Engineer: The target is a class I SAM-dependent methyltransferase from Clostridioides difficile.

Target sequence: MKSILCQINKQPVKAKYTSDELECFLDTIEYNVGDKILLVGHIGNLGKRLRGLGTSVTILENSNYEDVCYSLVYNENCNVVKGKLEFLPFDDNQFNKIIIVDQFNVITDCEKASSEIQRVLKGNGEVILEDLNLKI

Starting minibinder: SRYNAANYGVDLGIEDEEELREFGRVFTEFIRRRISDPGDLRRLDELQRRLNQARSYEEVRAVVRELLALMRARLGNQ

The two are predicted to dock like this:
Amino acid sequence: MKSILCQINKQPVKAKYTSDELECFLDTIEYNVGDKILLVGHIGNLGKRLRGLGTSVTILENSNYEDVCYSLVYNENCNVVKGKLEFLPFDDNQFNKIIIVDQFNVITDCEKASSEIQRVLKGNGEVILEDLNLKI
Amino acid sequence: SRYNAANYGVDLGIEDEEELREFGRVFTEFIRRRISDPGDLRRLDELQRRLNQARSYEEVRAVVRELLALMRARLGNQ
Repeated sequence: MKSILCQINKQPVKAKYTSDELECFLDTIEYNVGDKILLVGHIGNLGKRLRGLGTSVTILENSNYEDVCYSLVYNENCNVVKGKLEFLPFDDNQFNKIIIVDQFNVITDCEKASSEIQRVLKGNGEVILEDLNLKI
Repeated sequence: SRYNAANYGVDLGIEDEEELREFGRVFTEFIRRRISDPGDLRRLDELQRRLNQARSYEEVRAVVRELLALMRARLGNQ
């Protein structure tokens, strides 16, 4: 977990994620009804799509207010929170699944971010990293 | 359900009044770029004025909630 986030910070930036890539990504996600999902960042309306599958979705936007606005509008019925990966505003052991999207440019302390992710993740939870830099 | 209403849309993690006001200004312009109805634009102008004049965190939050409600009404059916 920790080394993955550090590797993200060292990779080049990629162009936008397309709608076809979103559909492929959705096809790979294993979920259960009632799962508590933390989505860090967004790909289009992924949060809304996950919410529609019967999960509970919280979206952390940590880049800028424009991203917060986007998720409030296009990821409705998700709990949208502005914050940083290095200081997650959540209690310990809250999420079954943490999905991290395109965070290469915003993580400033990957060791701290990794520690926070581990803290809020449930004991049998998983982290999914979706970043175009890792796919290239 | 009341739980669902309480959890939708505005638990932003922003606890500072001035930070929430700045977010509200960004949100106002985000909405303005996405609507064209003159009545809606006049409503946005009123909300922006109230945002700038608000004197408490709760007054700012109320304006932000009205901005979200306006946006939901215009984009929720598109």

All structures and binding effects here are computed estimates that only experiments could confirm.

What does F30L, in the binder's second helix, do?

Analyst: It gives a much poorer predicted binder. F30 lies against the target's C69, Y70 and V73, and with leucine the binder has no reliable placement. Leucine is hydrophobic too, but probably cannot cover that patch as a broad ring does.

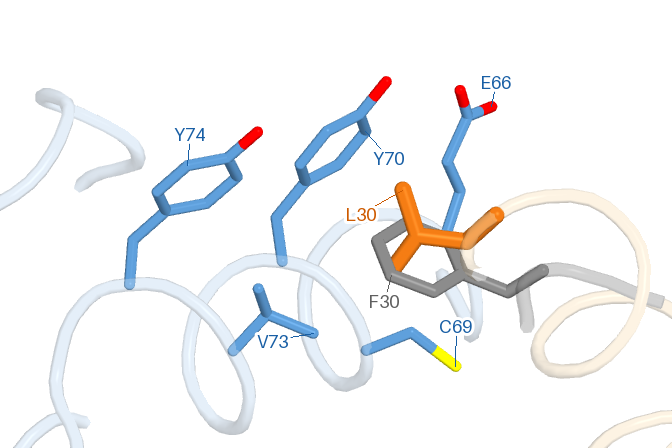
Close-up of F30L near target C69, Y70 and V73, with the old side chain gray, the new one orange and target residues blue. Only one of the repeated predictions is pictured each time, with dashes for its possible hydrogen bonds; the discussion ignores those that don't recur across predictions.

Engineer: And R72I, in the fourth helix?

Analyst: The modelled interface deteriorates. The binder's R72 only grazes target L72 and N77, yet isoleucine leaves the docking uncertain. Such light contacts do not readily explain the loss.

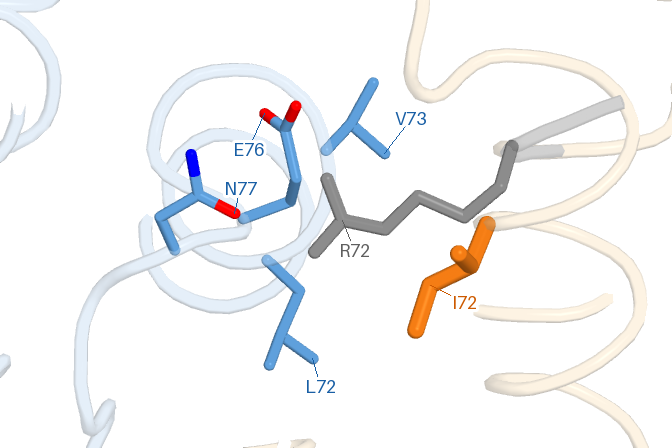
R72I beside target L72, V73, E76 and N77.

Engineer: How about L12K, in the loop before helix 2?

Analyst: That is a poorer predicted binder. L12 rests on target L72, and its backbone hydrogen-bonds to the backbone of target K82. With lysine, no dependable arrangement emerges. A positive charge plausibly suits neither the greasy leucine nor the nearby lysine.

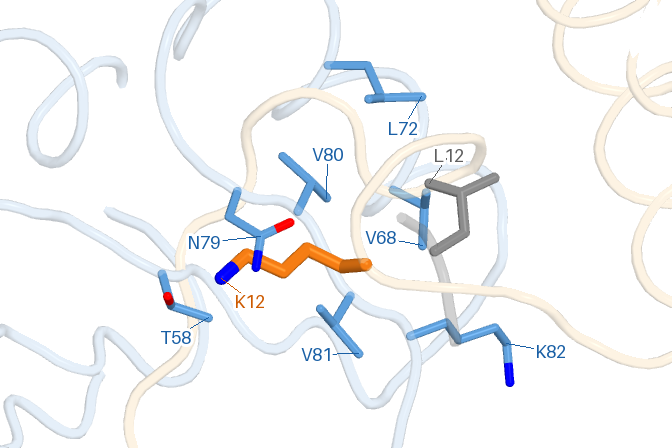
L12K overlaid on the earlier design's pose, near target V68, L72 and K82.

Engineer: What follows from F27P, in helix 2?

Analyst: The modelled interface deteriorates, and the binder's position becomes unclear. F27 covers target C69 and L72. Proline removes the ring and lacks the amide hydrogen a helix needs, so both packing and helix shape may suffer.

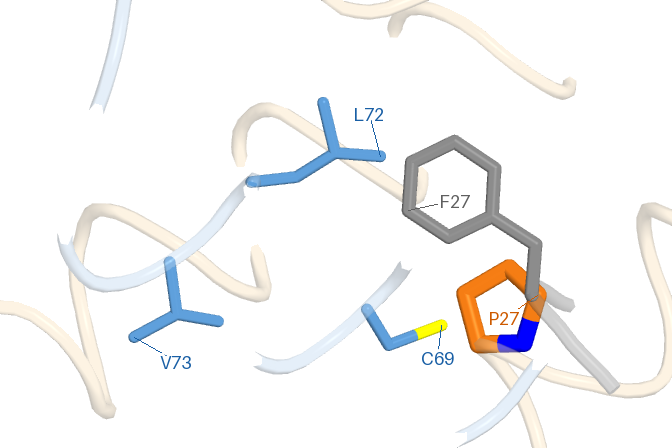
F27P with target C69, L72 and V73.

Engineer: What about R34H, farther along that helix?

Analyst: Predicted binding is essentially unchanged. Arginine and histidine both just brush target Y74, so there seems little to gain or lose in this design. The starting sequence remains the template.

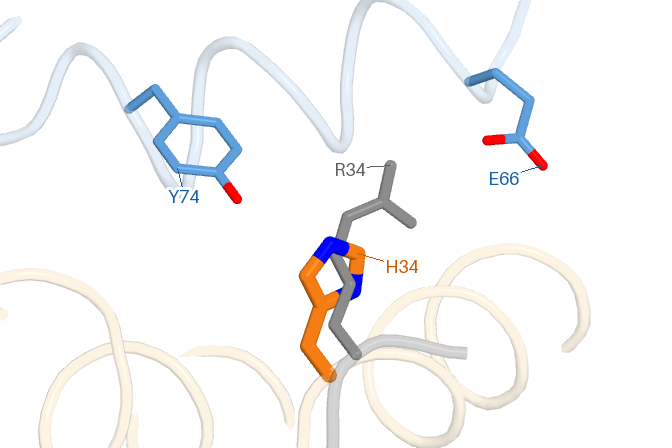
R34H near target E66 and Y74.

Engineer: How does F30M fare?

Analyst: It is a poorer predicted binder, though the drop is smaller than with leucine. The ring's contacts with target C69, Y70 and V73 again give way to uncertain docking. Flexible methionine may adapt better than leucine while still lacking a flat aromatic face.

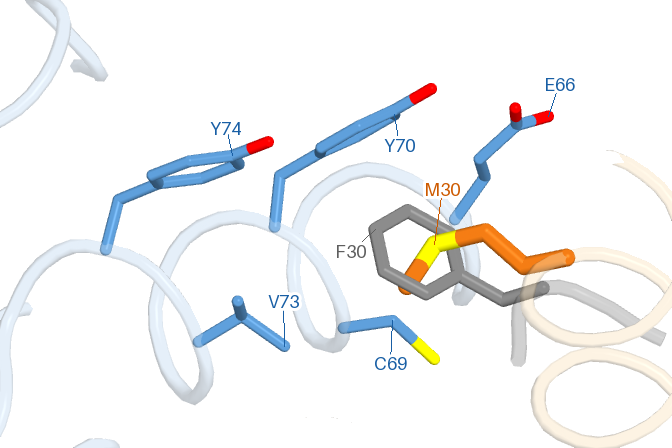
F30M facing target C69, Y70 and V73.

Engineer: And E19I, early in helix 2?

Analyst: The modelled interface deteriorates sharply. E19 hydrogen-bonds to target Y65, which an isoleucine side chain cannot do, and the variant has no trustworthy pose. The position may need polar or acidic character.

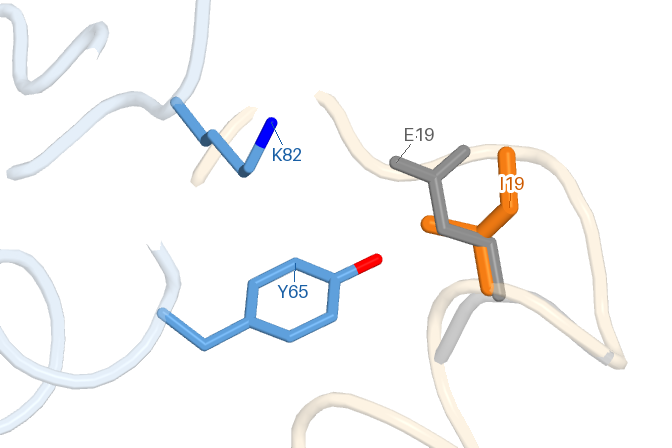
E19I overlaid on the earlier design's pose, with target Y65 and K82.

Engineer: What happens with V26L, in the same helix?

Analyst: The result is a poorer predicted binder. Leucine sits against target Y65 as valine does, and the binder's I14 now reaches that tyrosine too. The contacts don't account for the decline, although the larger side chain may fit less comfortably.

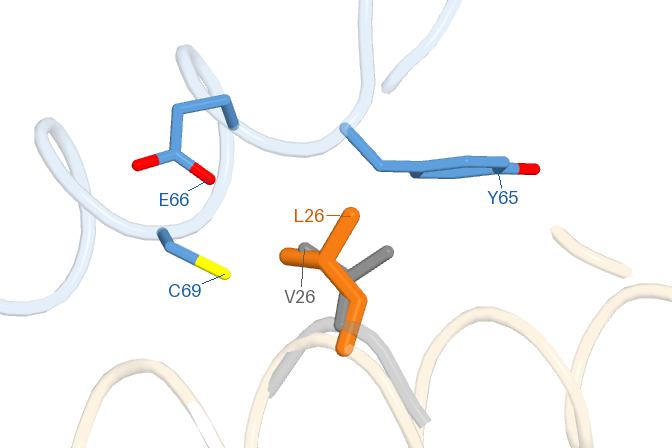
V26L near target Y65, E66 and C69.

Engineer: What does F30E do?

Analyst: It makes a far poorer predicted binder, with no settled placement. Glutamate puts a charge where phenylalanine meets target C69, Y70 and V73. Burying it there, close to the target's acidic E66, is probably costly.

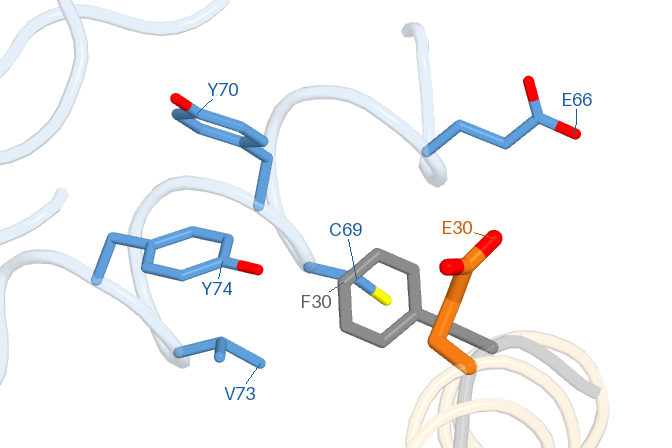
F30E with target E66, C69, Y70 and V73.

Engineer: And F23K, also in helix 2?

Analyst: The modelled interface deteriorates severely. F23 nestles among target Y65, V68, C69 and L72, and with lysine the docking becomes unreliable. That largely nonpolar surface seems to offer nothing to compensate a buried charge.

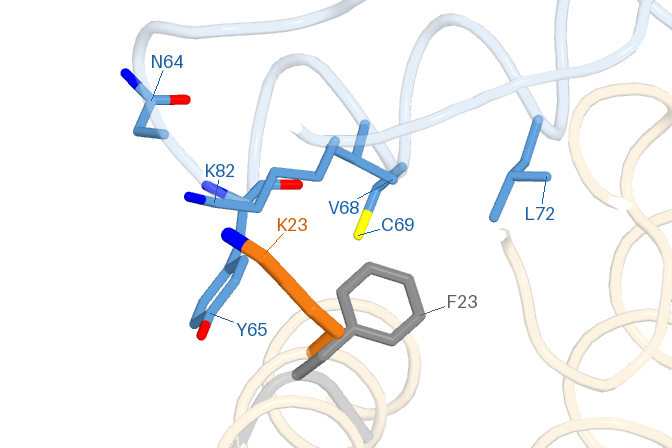
F23K overlaid on the earlier design's pose, among target Y65, V68, C69 and L72.

Engineer: How does T28I, midway along that helix, turn out?

Analyst: The modelled interface improves. Neither residue keeps a consistent contact with the target, and the binder's neighboring F27 loses touch with target L72, so contacts don't explain the gain. Isoleucine may steady the binder's own fold. T28I joins the template.

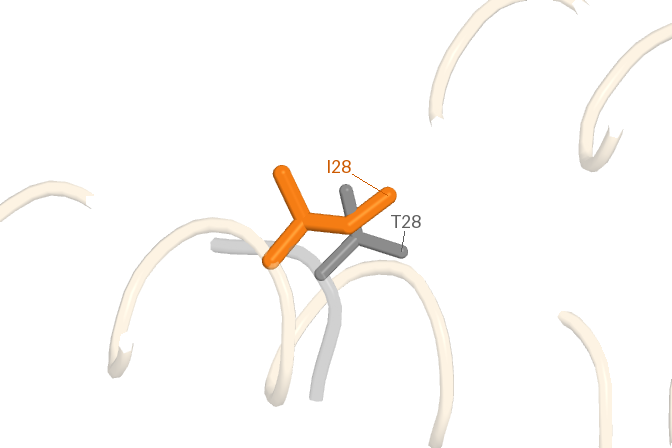
T28I, with no target residue close enough to be drawn.

Engineer: What does F27L do on that template?

Analyst: It yields a poorer predicted binder. F27 now spans target C69 and V73, whereas leucine reaches only C69. Elsewhere, binder I14 meets target Y65, binder M71 meets target L72, and binder R34 hydrogen-bonds to target Y70. These additions apparently do not make up for the ring's coverage.

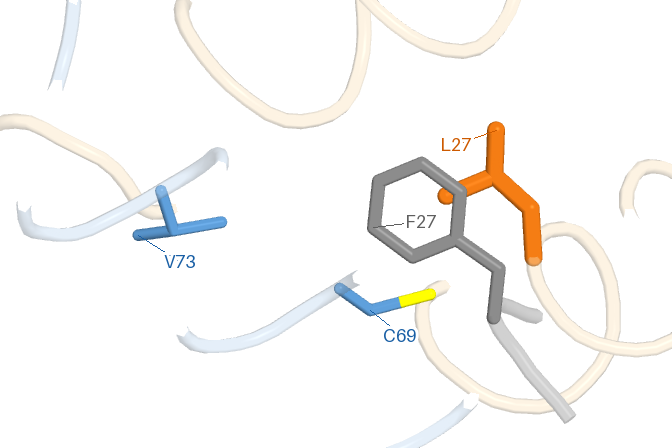
F27L beside target C69 and V73.

Engineer: And F23L?

Analyst: The modelled interface deteriorates greatly. Leucine keeps target Y65 but lets go of V68, C69 and L72. Binder L12 trades target L72 for V80 and loses its backbone bond to K82, while binder F27 shifts from target V73 to L72. The smaller side chain probably underfills the site, unsettling its neighbors.

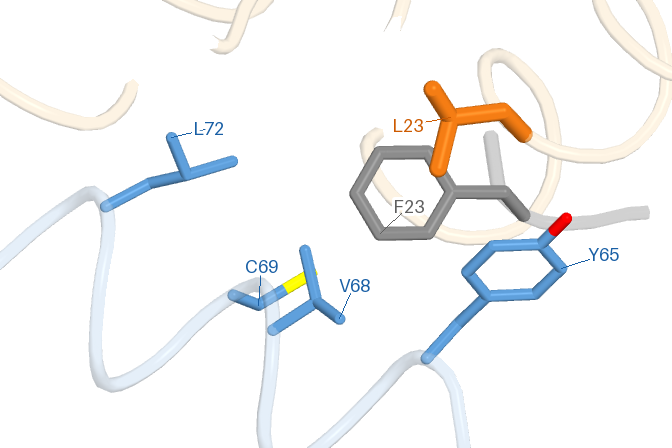
F23L among target Y65, V68, C69 and L72.

Engineer: What about F23Q?

Analyst: This is a much poorer predicted binder, and its position on the target is unresolved. Glutamine is uncharged, but its polar amide seems a weak replacement for a ring against target Y65, V68, C69 and L72.

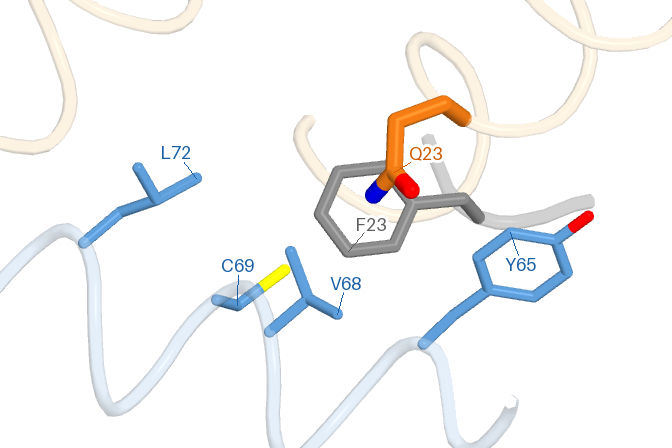
F23Q facing target Y65, V68, C69 and L72.

Engineer: How does M71Y, in helix 4, compare?

Analyst: The modelled interface deteriorates. Methionine and tyrosine both lean on target V73, so the extra bulk brings no new partner. A large, rigid ring may be awkward here, though the contacts alone don't show that.

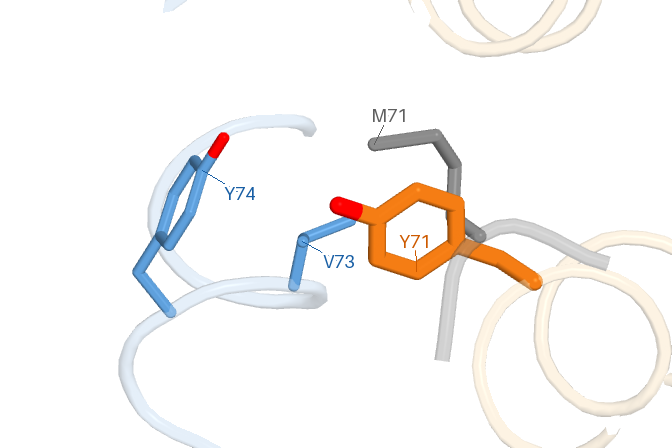
M71Y near target V73 and Y74.

Engineer: And A5V, in the first helix?

Analyst: It is a poorer predicted binder. Alanine skims target N79, while valine holds no lasting target contact, and binder L12 picks up target V80. Valine's branching close to the backbone suits helices less well, which may be the cost.

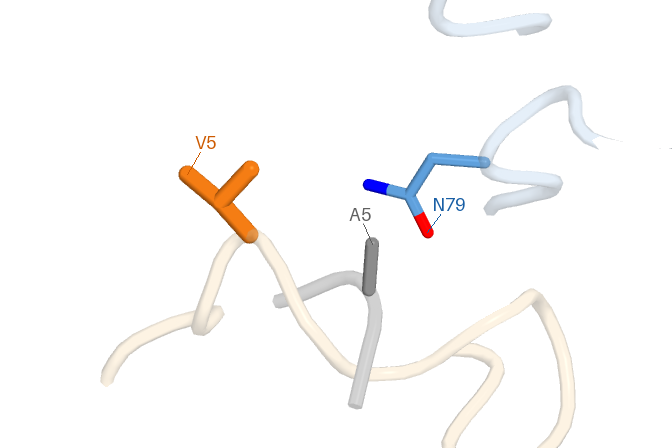
A5V beside target N79.

Engineer: What comes of E19D?

Analyst: A better predicted binder. The shorter aspartate gives up the hydrogen bond to target Y65 and only grazes it. Binder I14 settles against that tyrosine, and binder F27 loses target V73. Given the isoleucine result, acidic or polar character seems to matter more than that particular bond. The template now carries T28I and E19D.

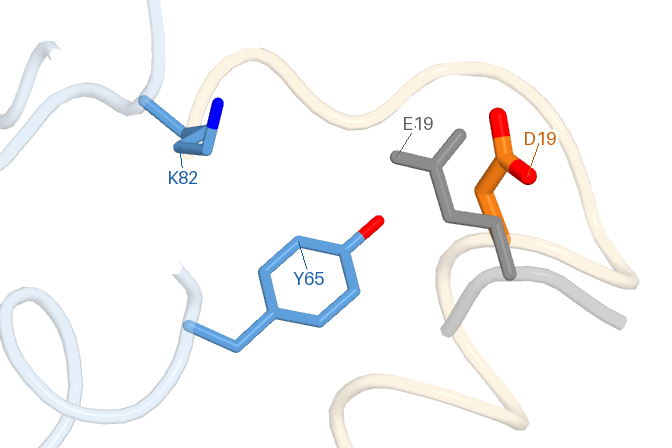
E19D with target Y65 and K82.

Engineer: How about F23Y?

Analyst: The modelled interface deteriorates markedly, leaving no convincing pose. Tyrosine adds only a hydroxyl to the ring that sits among target Y65, V68, C69 and L72. The site may have neither room nor a hydrogen-bond partner for it.

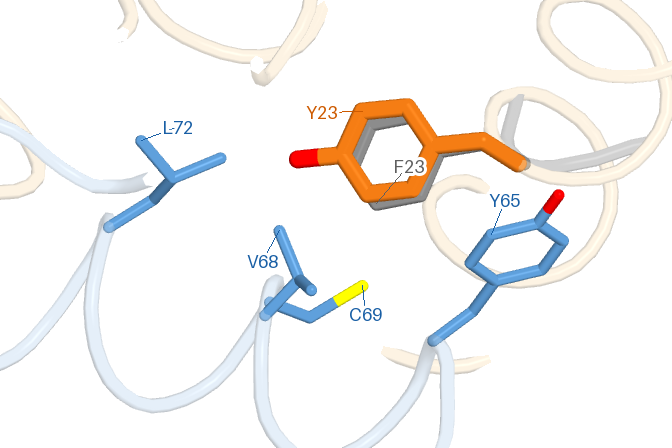
F23Y overlaid on the earlier design's pose, with target Y65, V68, C69 and L72.

Engineer: And M71G?

Analyst: The modelled interface improves. In this template, methionine contacts target L72 and V73, while glycine hardly reaches V73. Binder V26 gains target E66, F27 regains V73, and F30 adds Y74, although binder L12 loses target L72 and its backbone bond to K82. Removing bulk may let helix 2 seat more fully, which would also fit the tyrosine result. M71G is kept.

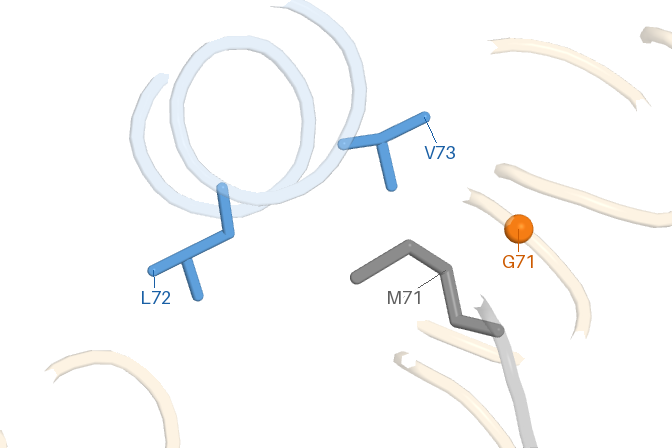
M71G near target L72 and V73.

Engineer: Which design is best overall?

Analyst: The one combining E19D, T28I and M71G, a far better predicted binder than the start, with a confidently modelled interface.

Its sequence is: SRYNAANYGVDLGIEDEEDLREFGRVFIEFIRRRISDPGDLRRLDELQRRLNQARSYEEVRAVVRELLALGRARLGNQ

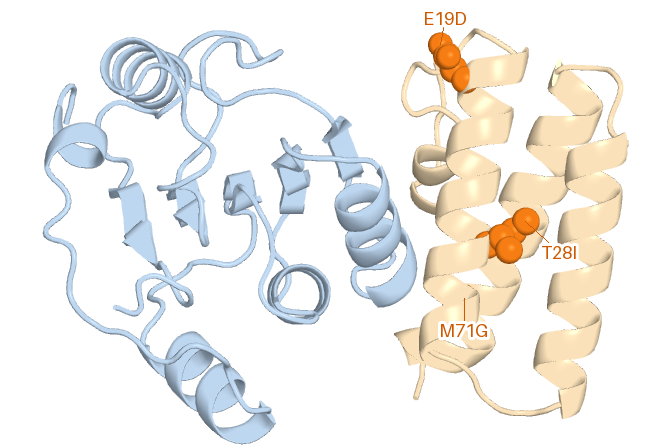
The whole final complex, with the target pale blue, the binder pale orange and the side chains that differ from the start as orange spheres.

Engineer: So what does this target want from a binder?

Analyst: The predictions favor three phenylalanines on one face of binder helix 2, laid along the target's helical stretch from Y65 to Y74. F23 covers target Y65, V68 and C69, F27 covers C69 and V73, and F30 covers E66, C69, Y70, V73 and Y74. Every replacement tried at these positions weakens predicted binding, including other hydrophobic residues and, at 23, even tyrosine.

Around that core, binder L12 meets target V68, I14 meets Y65, and the compact V26 meets Y65 and E66. Binder R33 and R34 form salt bridges with target E66, although histidine at 34 makes little difference in the starting design. From helix 4, binder L68 touches target L72, and L75 touches V73 and Y74. Binder R72 hydrogen-bonds to the backbone of target L72 and lies against V73 and E76.

The predictions also favor a short acidic side chain at binder position 19, isoleucine at 28 and minimal bulk at 71. They argue against charge in the nonpolar core or at 12, proline at 27, isoleucine at 19 or 72, and the larger side chains tried at 5, 26 and 71.